# Filling a Greasy Groove Ringed with Charge: A Nanobody Against Limonene-1,2-Epoxide Hydrolase

Limonene-1,2-epoxide hydrolase, an actinomycete enzyme, opens the epoxide ring of a small terpene. The site considered here poses a mixed chemical problem. Tryptophan, leucine, methionine and proline side chains offer a broad nonpolar surface that rewards close packing, while arginines and an aspartate nearby ask for matching charge. A binder had to satisfy both at once. The starting point was a nanobody, a single antibody domain, which reached the site mainly through its long third loop, CDR3. Both the structures and the binding effects described below are expectations from a computational model, and real binding may differ.

Target sequence: MTPEQTVRAFLEHLSRAESEAALALLDADVEWRNTAMPTFRGERVRQMIGDMERRGVGFEVRWHHVAATGEPDNGTVLTDRTDVLRYSGWETSFRVRGTFTVQDGRITLWDDAFSWLELLGSGVAGLGKMLTSR

Starting nanobody: QVQLQESGGGLVQAGGSLRLSCAASGNLKNVLATGWYRQAPGKERELVAGIDLDDSTKYADSVKGRFTISRDNAKNTVYLQMNSLKPEDTAVYYCAVLILINVDKFSFAIYWGQGTQVTVSS

In silico complex, binder last:
């Protein structure tokens, strides 16, 4: 897979609740960065993603633009996307600019930039009672 | 674990001003953003103004230039100054706080106040 294909597959696996397949695309020493948060590394990232799935956190990605630079097998992927997060009958959608580094078919850097204000402001209650029981 | 109390609502003539307050108490570590929402009858709740931990602000287009959000960290209070009020600003105004409740699990929650009524008469 190209770096772009790897990044697309990673987020699309998460959107299908296929955490094991998504985690297989991460490097052992992956860095996960999010706006205004500490950097998470390695096994901690895997544990966090697995825990989010076990807690029933829903995820959806809507692609706007994806571009890659560097080598065909080792490169940087720039993404412009909308992410949707769902939990306990609540849902939010927000624009994300994410930078990924891919080495030997595995993601070494996952660096998302987004607005916490947009995440807060786009949040809505869904079909609350039925969904919160999940 | 977080309680929000809105105040400052009421009845006001068009062109008038109100100042809403949102006082927060409880476990306030790791607040990522605070926002004011409003909900008019038959409409969905919408963000009116928000402020993040870096004092960046965001406003709905319908209130830009008329409303100002501000924060007093010493009082754990966020304010919404509402000027040049119009009848279309009539709604229940809610405070909401986005909090990172467990950084190690990337867990966050939104807490809501009970709301304060703002009524703008023509």
């Amino acid at each position: 897979m190209t770096p772009e294909q790897t990044v697309r597959a990673f987020l699309e696996h998460l959107s299908r609740a296929e955490s094991e397949a998504a985690l297989a695309l991460l490097d052992a020493d992956v860095e996960w960065r999010n706006t205004a948060m500490p950097t998470f590394r390695g096994e901690r990232v895997r544990q966090m993603i697995g825990d989010m799935e076990r807690r029933g956190v829903g995820f959806e990605v809507r692609w706007h633009h994806v571009a890659a630079t560097g080598e065909p097998d080792n490169g940087t992927v720039l993404t412009d996307r909308t992410d949707v997060l769902r939990y306990s009958g609540w849902e939010t959608s927000f624009r994300v600019r994410g930078t990924f580094t891919v080495q030997d078919g595995r993601i070494t850097l996952w660096d998302d930039a987004f607005s916490w204000l947009e995440l807060l402001g786009s949040g809505v209650a869904g079909l609350g009672k039925m969904l919160t029981s999940r | 674990q977080v309680q929000l109390q809105e105040s400052g609502g009421g009845l006001v003539q068009a062109g008038g001003s109100l100042r809403l307050s949102c006082a927060a108490s409880g476990n306030l570590k790791n607040v990522l953003a605070t926002g004011w929402y409003r909900q008019a009858p038959g409409k969905e709740r919408e963000l009116v103004a928000g402020i993040d931990l870096d004092d960046s602000t965001k406003y709905a287009d319908s209130v830009k230039g008329r409303f100002t959000i501000s924060r007093d960290n010493a009082k754990n209070t966020v304010y919404l100054q509402m000027n040049s009020l119009k009848p279309e600003d009539t709604a229940v105004y809610y405070c909401a706080v986005l909090i990172l409740i467990n950084v190690d699990k990337f867990s966050f929650a939104i807490y809501w106040g009970q709301g304060t009524q703002v009524t703008v008469s023509s």

Residues are numbered sequentially along each chain. In the starting model, the nanobody's Phe106 and Phe108 lay among target residues that included Trp32, Trp90 and Trp116. Its Val103 covered the target's Pro38 and Phe40, and the backbone of its Lys105 hydrogen-bonded to the target's Arg55. CDR1 and CDR2 added smaller contacts around Trp116 and Leu117.

## 1. D52W/L53I

Both substitutions fell in CDR2 of the starting design. Asp52 packed against the target's Leu117, while Leu53 only grazed Ala36. The mutant was predicted to bind far more weakly, and the starting design remained the parent. Neither new side chain was placed with confidence, so no new contacts can be described. The bulk of tryptophan may have been hard to accommodate, but the two changes were not separated.

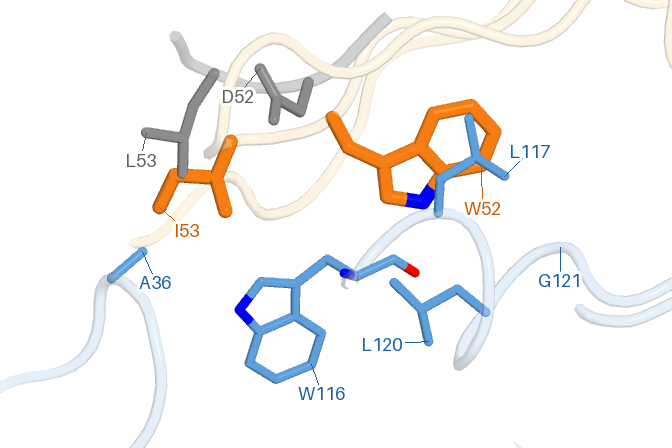
D52W/L53I, with the old side chains in gray, the new ones in orange and the target's Ala36, Trp116, Leu117, Leu120 and Gly121 in blue. Dashes in these pictures mark polar contacts in a single prediction; the description keeps to bonds found in a majority of the models.

## 2. D54E

Asp54, also in CDR2, had no lasting contact with the target. Its substitution by glutamate was predicted to be tolerated, with binding about the same, and the parent was kept. Glu54 made no lasting contact either. Both residues are acidic and differ only by one methylene group, which fits the neutral result.

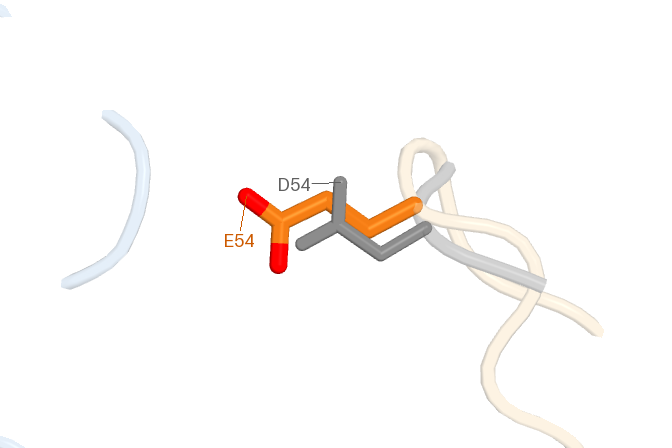
D54E, at a position with no target residue close enough to be drawn.

## 3. S107E

Ser107, in CDR3, sat at the margin of the target's Arg55 with little real contact. With glutamate in its place, the modelled interaction got stronger, and this mutant became the new parent. Glu107 packed on Arg55, and the neighbouring Lys105 now packed on the target's Asp51. Attraction between the acidic side chain and the arginine probably contributed, although no salt bridge was modelled.

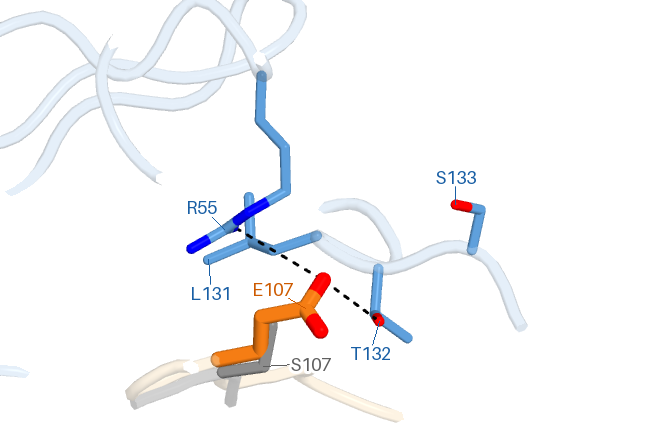
S107E, with the target's Arg55, Leu131, Thr132 and Ser133.

## 4. L53Y/N102D

In the parent carrying Glu107, Leu53 of CDR2 packed on the target's Ala36, and Asn102 of CDR3 touched nothing consistently. Computed binding went up for the double mutant, which was carried forward as the parent. Tyr53 covered both Thr35 and Ala36, whereas Asp102 still lacked a steady contact. The nanobody also shifted: the side chain of Tyr37 moved its hydrogen bond from the backbone of Leu120 to that of Leu117, and Lys58 gained packing on Leu117. The larger tyrosine surface offers a plausible reason, but the substitutions were not tested apart.

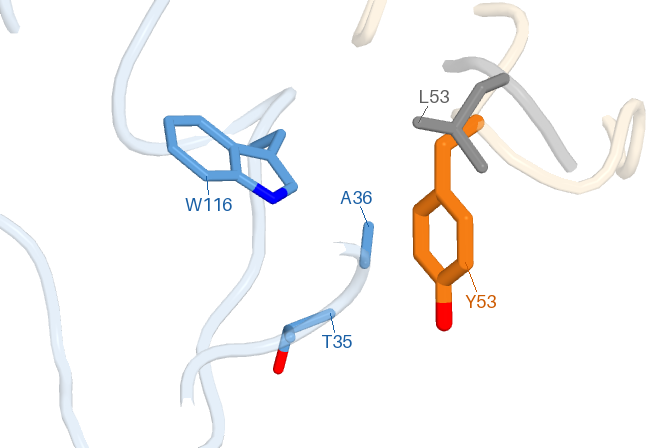
L53Y, with the target's Thr35, Ala36 and Trp116.

## 5. K105T/I110L

These two substitutions lay in CDR3 of the new parent. The backbone of Lys105 hydrogen-bonded to the target's Arg55, and Ile110 packed on Leu120. The modelled interface deteriorated badly, so the parent was retained. Thr105 had no steady contact, while Leu110 still packed on Leu120. The pose moved, and Tyr37 lost its hydrogen bond to Leu117. Loss of the Arg55 contact may have mattered, but the pair does not show which change did the harm.

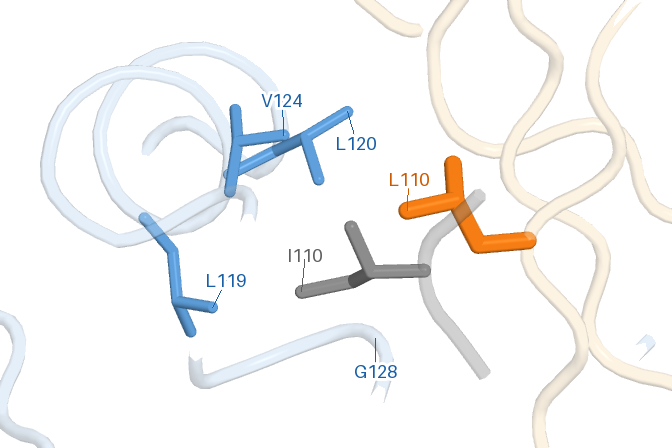
I110L, with the target's Leu119, Leu120, Val124 and Gly128.

## 6. F106T

Phe106 filled a CDR3 position against the target's Trp32, Asn34, Met37 and Met52. Replacing it with threonine was predicted to be severely damaging, and the parent was unchanged. Thr106 packed only on Met48, and the nanobody shifted in a way that cost the contacts of Lys58 with Leu117 and Ala96 with Leu120. The small, partly polar side chain probably could not replace the nonpolar surface of the phenylalanine ring.

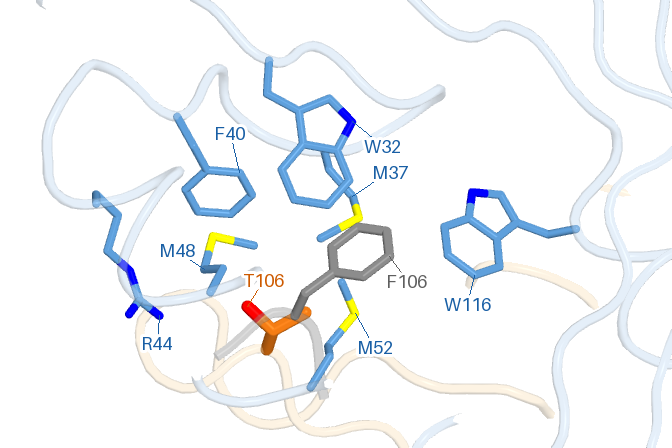
F106T, with the target's Trp32, Met37, Phe40, Arg44, Met48, Met52 and Trp116.

## 7. A109Y

Ala109, between the contact residues Phe108 and Ile110, made no steady contact of its own. With tyrosine there, the mutant was predicted to bind more weakly, leaving the parent in place. Tyr109 gained no steady contact, and no other contact changed. The modelled contacts therefore do not explain the loss.

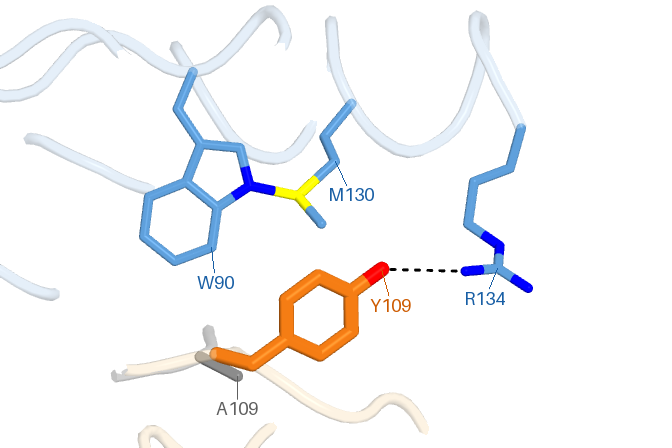
A109Y, with the target's Trp90, Met130 and Arg134.

## 8. K105T/A109Y

Here the Ala109 substitution was paired with one at Lys105, whose backbone hydrogen-bonded to the target's Arg55; Ala109 itself had no steady partner. Computed binding went down, and the parent stood. The backbone of Thr105 kept the Arg55 hydrogen bond, and Tyr109 now packed on Thr132. The pose shifted, however, and Trp112 lost its packing on Gly121. Since A109Y alone was also unfavorable, this pair does not establish a separate penalty for K105T.

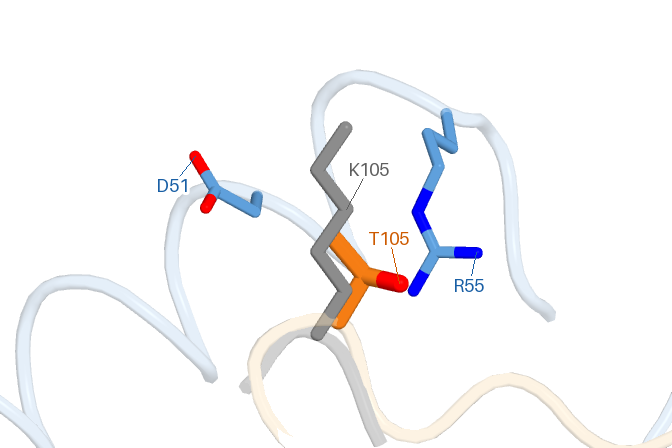
K105T, with the target's Asp51 and Arg55.

## 9. T34E/I110L

Thr34, in CDR1, lay at the edge of the target's Leu117 and Leu120, and Ile110 packed on Leu120. The double mutant was predicted to bind much more weakly, so the parent was not replaced. Glu34 remained at the same edge, while Leu110 reached Trp90 as well as Leu120. Even so, Ala33 and Lys58 both lost their packing on Leu117. A negative charge beside leucines is a likely burden, though I110L may have contributed.

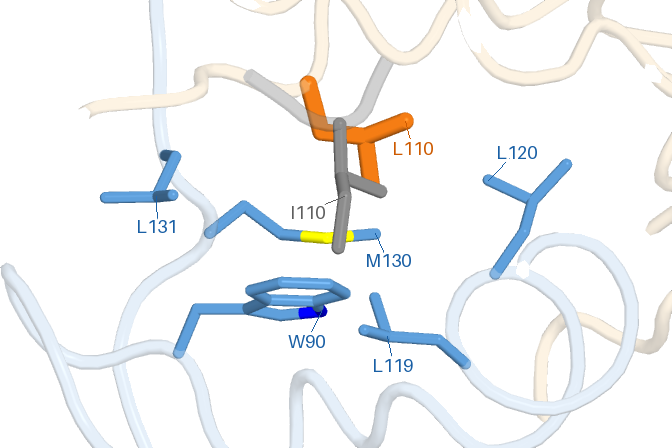
I110L, with the target's Trp90, Leu119, Leu120, Met130 and Leu131.

## 10. V103R/D104E

Val103 packed on the target's Pro38 and Phe40. Next to it, Asp104 engaged Arg44 through a salt bridge, packing and a backbone hydrogen bond. When both were substituted, the modelled interaction got weaker, and the parent was kept. Arg103 held on to Pro38 but not Phe40; Glu104 preserved the salt bridge but lost the other two contacts with Arg44. Both losses are consistent with the result, without assigning a share to either.

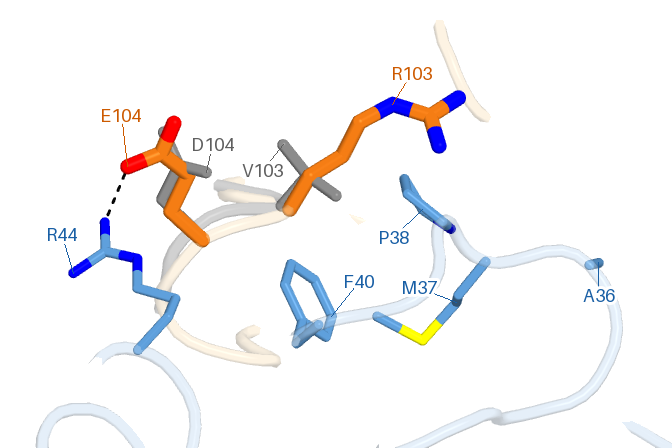
V103R/D104E, with the target's Ala36, Met37, Pro38, Phe40 and Arg44.

## 11. V103R

This mutant tested the Val103 change alone, again replacing a residue that packed on Pro38 and Phe40. It, too, was predicted to be damaging, and the parent remained. Arg103 kept only the Pro38 contact, and Trp112 lost its packing on Gly121, although Phe106 gained Trp116. A long, charged side chain is probably a poorer match than valine for this nonpolar patch. The substitution was thus unfavorable even with Asp104 intact.

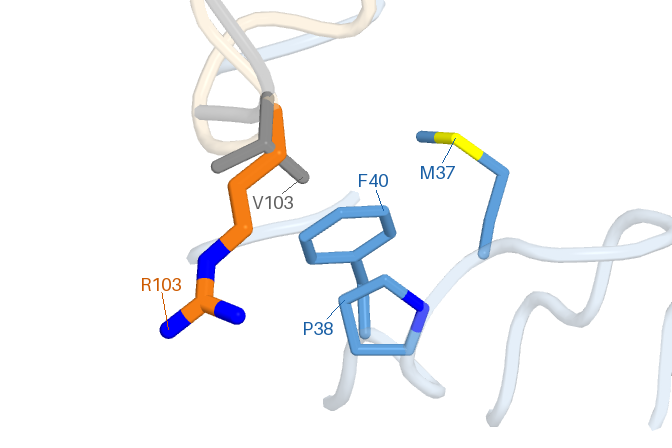
V103R, with the target's Met37, Pro38 and Phe40.

## 12. F108I

Phe108, in CDR3, packed on the target's Trp90, Trp116 and Leu119. Once isoleucine replaced it, computed binding went down sharply, and the parent was retained. Ile108 touched only Trp116; packing by Ala96 on Leu120 and by Trp112 on Gly121 also disappeared. Isoleucine is nonpolar but smaller and not aromatic, so it probably left part of this tryptophan-rich surface uncovered.

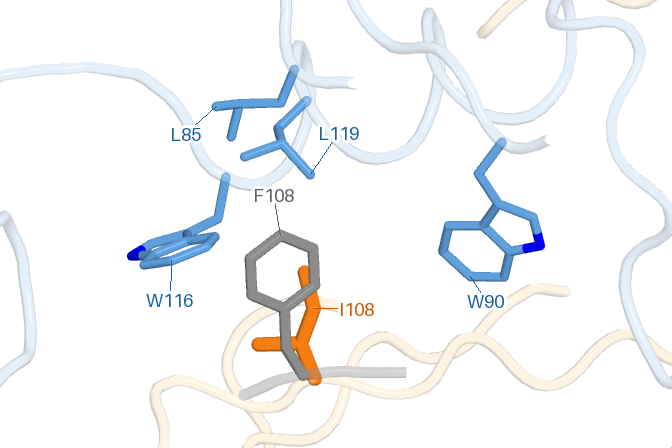
F108I, with the target's Leu85, Trp90, Trp116 and Leu119.

## 13. A109Y/I110L

Two neighbouring CDR3 residues changed together: Ala109, without a steady contact, and Ile110, packed on the target's Leu120. The modelled interface deteriorated, and the parent was left as it was. Tyr109 packed on Leu131, and Leu110 kept Leu120, but Ala33 lost both Trp116 and Leu117. The gain at position 109 evidently did not compensate. A109Y had been unfavorable alone, so any added effect of I110L is unclear.

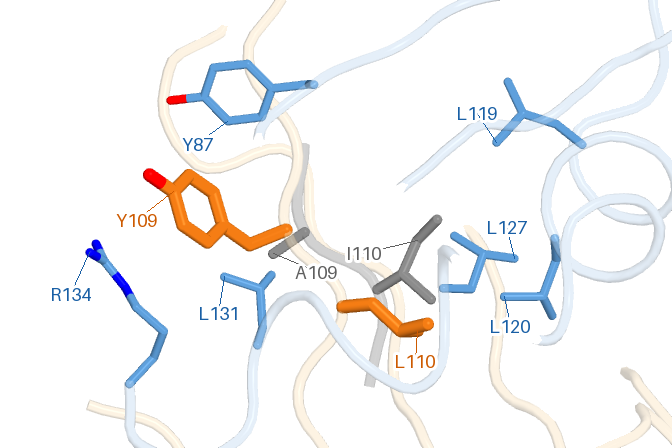
A109Y/I110L, with the target's Tyr87, Leu119, Leu120, Leu127, Leu131 and Arg134.

## 14. F108I/A109Y

This pair replaced Phe108, which packed on Trp90, Trp116 and Leu119, along with the contact-free Ala109. Binding was predicted to be far weaker, and the parent stayed. Ile108 again kept only Trp116. Tyr109 packed on Gly128, Met130 and Leu131, yet these new contacts did not rescue the mutant. Loss of the phenylalanine surface is a likely contributor, as F108I alone was similarly harmful.

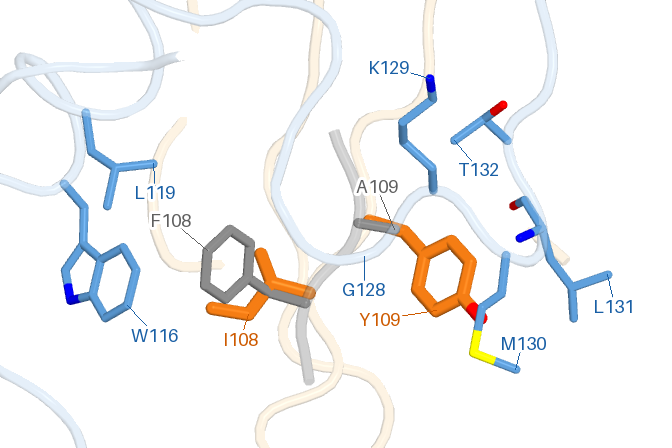
F108I/A109Y, with the target's Trp116, Leu119, Gly128, Lys129, Met130, Leu131 and Thr132.

## 15. L98R/D104S

Leu98 packed on the target's Trp116 and Leu120, while Asp104 held Arg44 with its salt bridge, packing and backbone hydrogen bond. Substituting both was predicted to be highly damaging, and the parent was unaltered. The Arg98 side chain hydrogen-bonded to the backbone of Gly121 and Gly123 but lost Trp116. Ser104 packed on Met48 and no longer engaged Arg44. Serine has no charge to pair with arginine, a probable part of the cost, but the two effects cannot be divided.

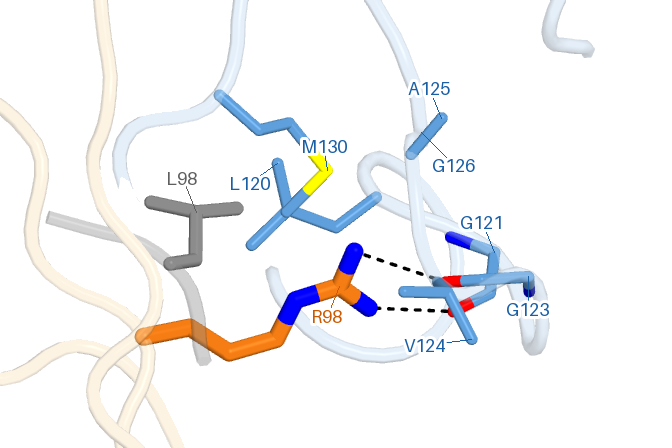
L98R, with the target's Leu120, Gly121, Gly123, Val124, Ala125, Gly126 and Met130.

## 16. Y53F/F108I

Tyr53 covered Thr35 and Ala36, and Phe108 packed on Trp90, Trp116 and Leu119. For the double mutant, the modelled interaction got much weaker, so the parent persisted. Phe53 kept its two contacts and added Trp116, whereas Ile108 retained only Trp116. The smaller side chain at 108 probably accounts for much of the loss, given the result of F108I alone. The effect of Y53F itself remains unknown.

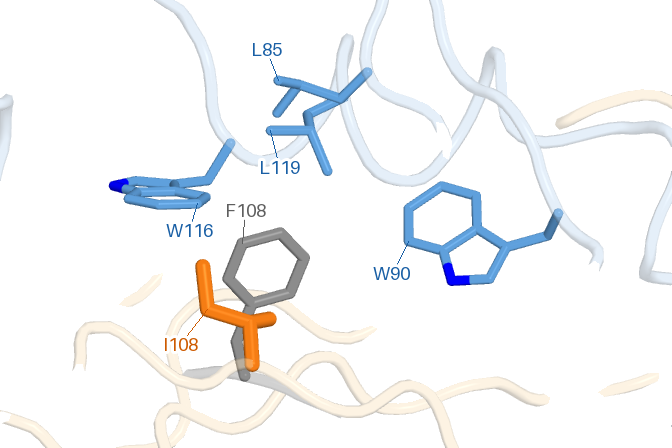
F108I, with the target's Leu85, Trp90, Trp116 and Leu119.

## 17. Y53R/F108K

The same two positions, with the same parent contacts, received basic residues. This mutant was predicted to bind far more weakly, and the parent was not displaced. Neither Arg53 nor Lys108 was placed with confidence, so their contacts cannot be read. A charged lysine is a poor chemical substitute for phenylalanine among tryptophans, but the separate effect of Y53R is unresolved.

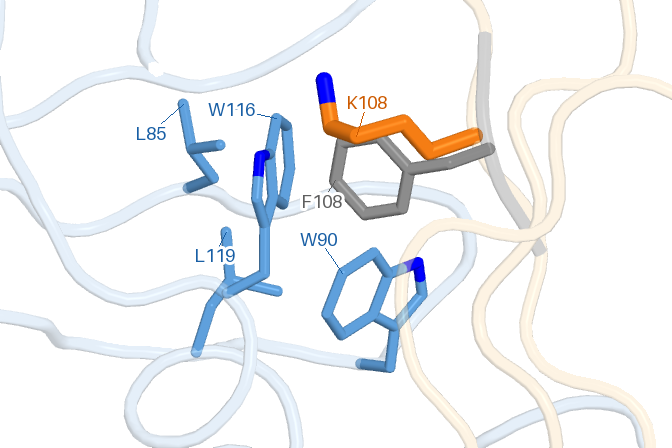
F108K, with the target's Leu85, Trp90, Trp116 and Leu119.

## The best design

The overall best was the parent established by S107E and then L53Y/N102D. It was predicted to bind much more tightly than the starting nanobody, with a confidently modelled interface.

Final nanobody: QVQLQESGGGLVQAGGSLRLSCAASGNLKNVLATGWYRQAPGKERELVAGIDYDDSTKYADSVKGRFTISRDNAKNTVYLQMNSLKPEDTAVYYCAVLILIDVDKFEFAIYWGQGTQVTVSS

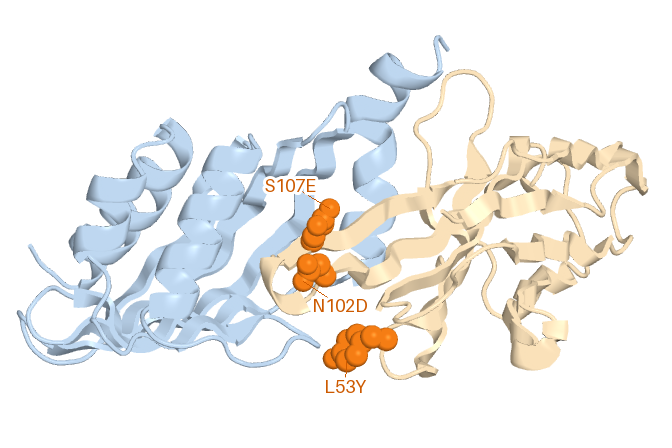
The whole final complex, with the target in pale blue, the nanobody in pale orange and the side chains that differ from the start as orange spheres.

## What this target wants from a binder

The predictions favor a nonpolar, aromatic core in CDR3. Phenylalanine at 106 suited the target's Trp32, Asn34, Met37 and Met52, and threonine was a poor replacement. Phenylalanine at 108 suited Trp90, Trp116 and Leu119; isoleucine was strongly unfavorable there even alone, and lysine fared no better in a pair. Other aromatic residues were not tried at either position. Valine at 103 was preferred to arginine against Pro38 and Phe40.

Around that core, the predictions favor acidic side chains facing the target's arginines. Glutamate at 107, beside Arg55, was advantageous on its own. Aspartate at 104 matched Arg44, but its replacements were tested only alongside other changes. At 105, the modelled contact with Arg55 came from the backbone, so the need for lysine itself is uncertain.

Tyrosine at 53 covered Thr35 and Ala36 well, though its benefit was never separated from that of aspartate at 102. Leucine at 98 and isoleucine at 110 supplied nonpolar packing in the best design, but the evidence against their replacements is likewise confounded.

The predictions advise against putting charge into the nonpolar patch or trimming its phenylalanines. They also disfavor tyrosine at 109, even where it gained contacts. New contacts alone were no guarantee of stronger predicted binding: what counted was whether the rest of the interface survived.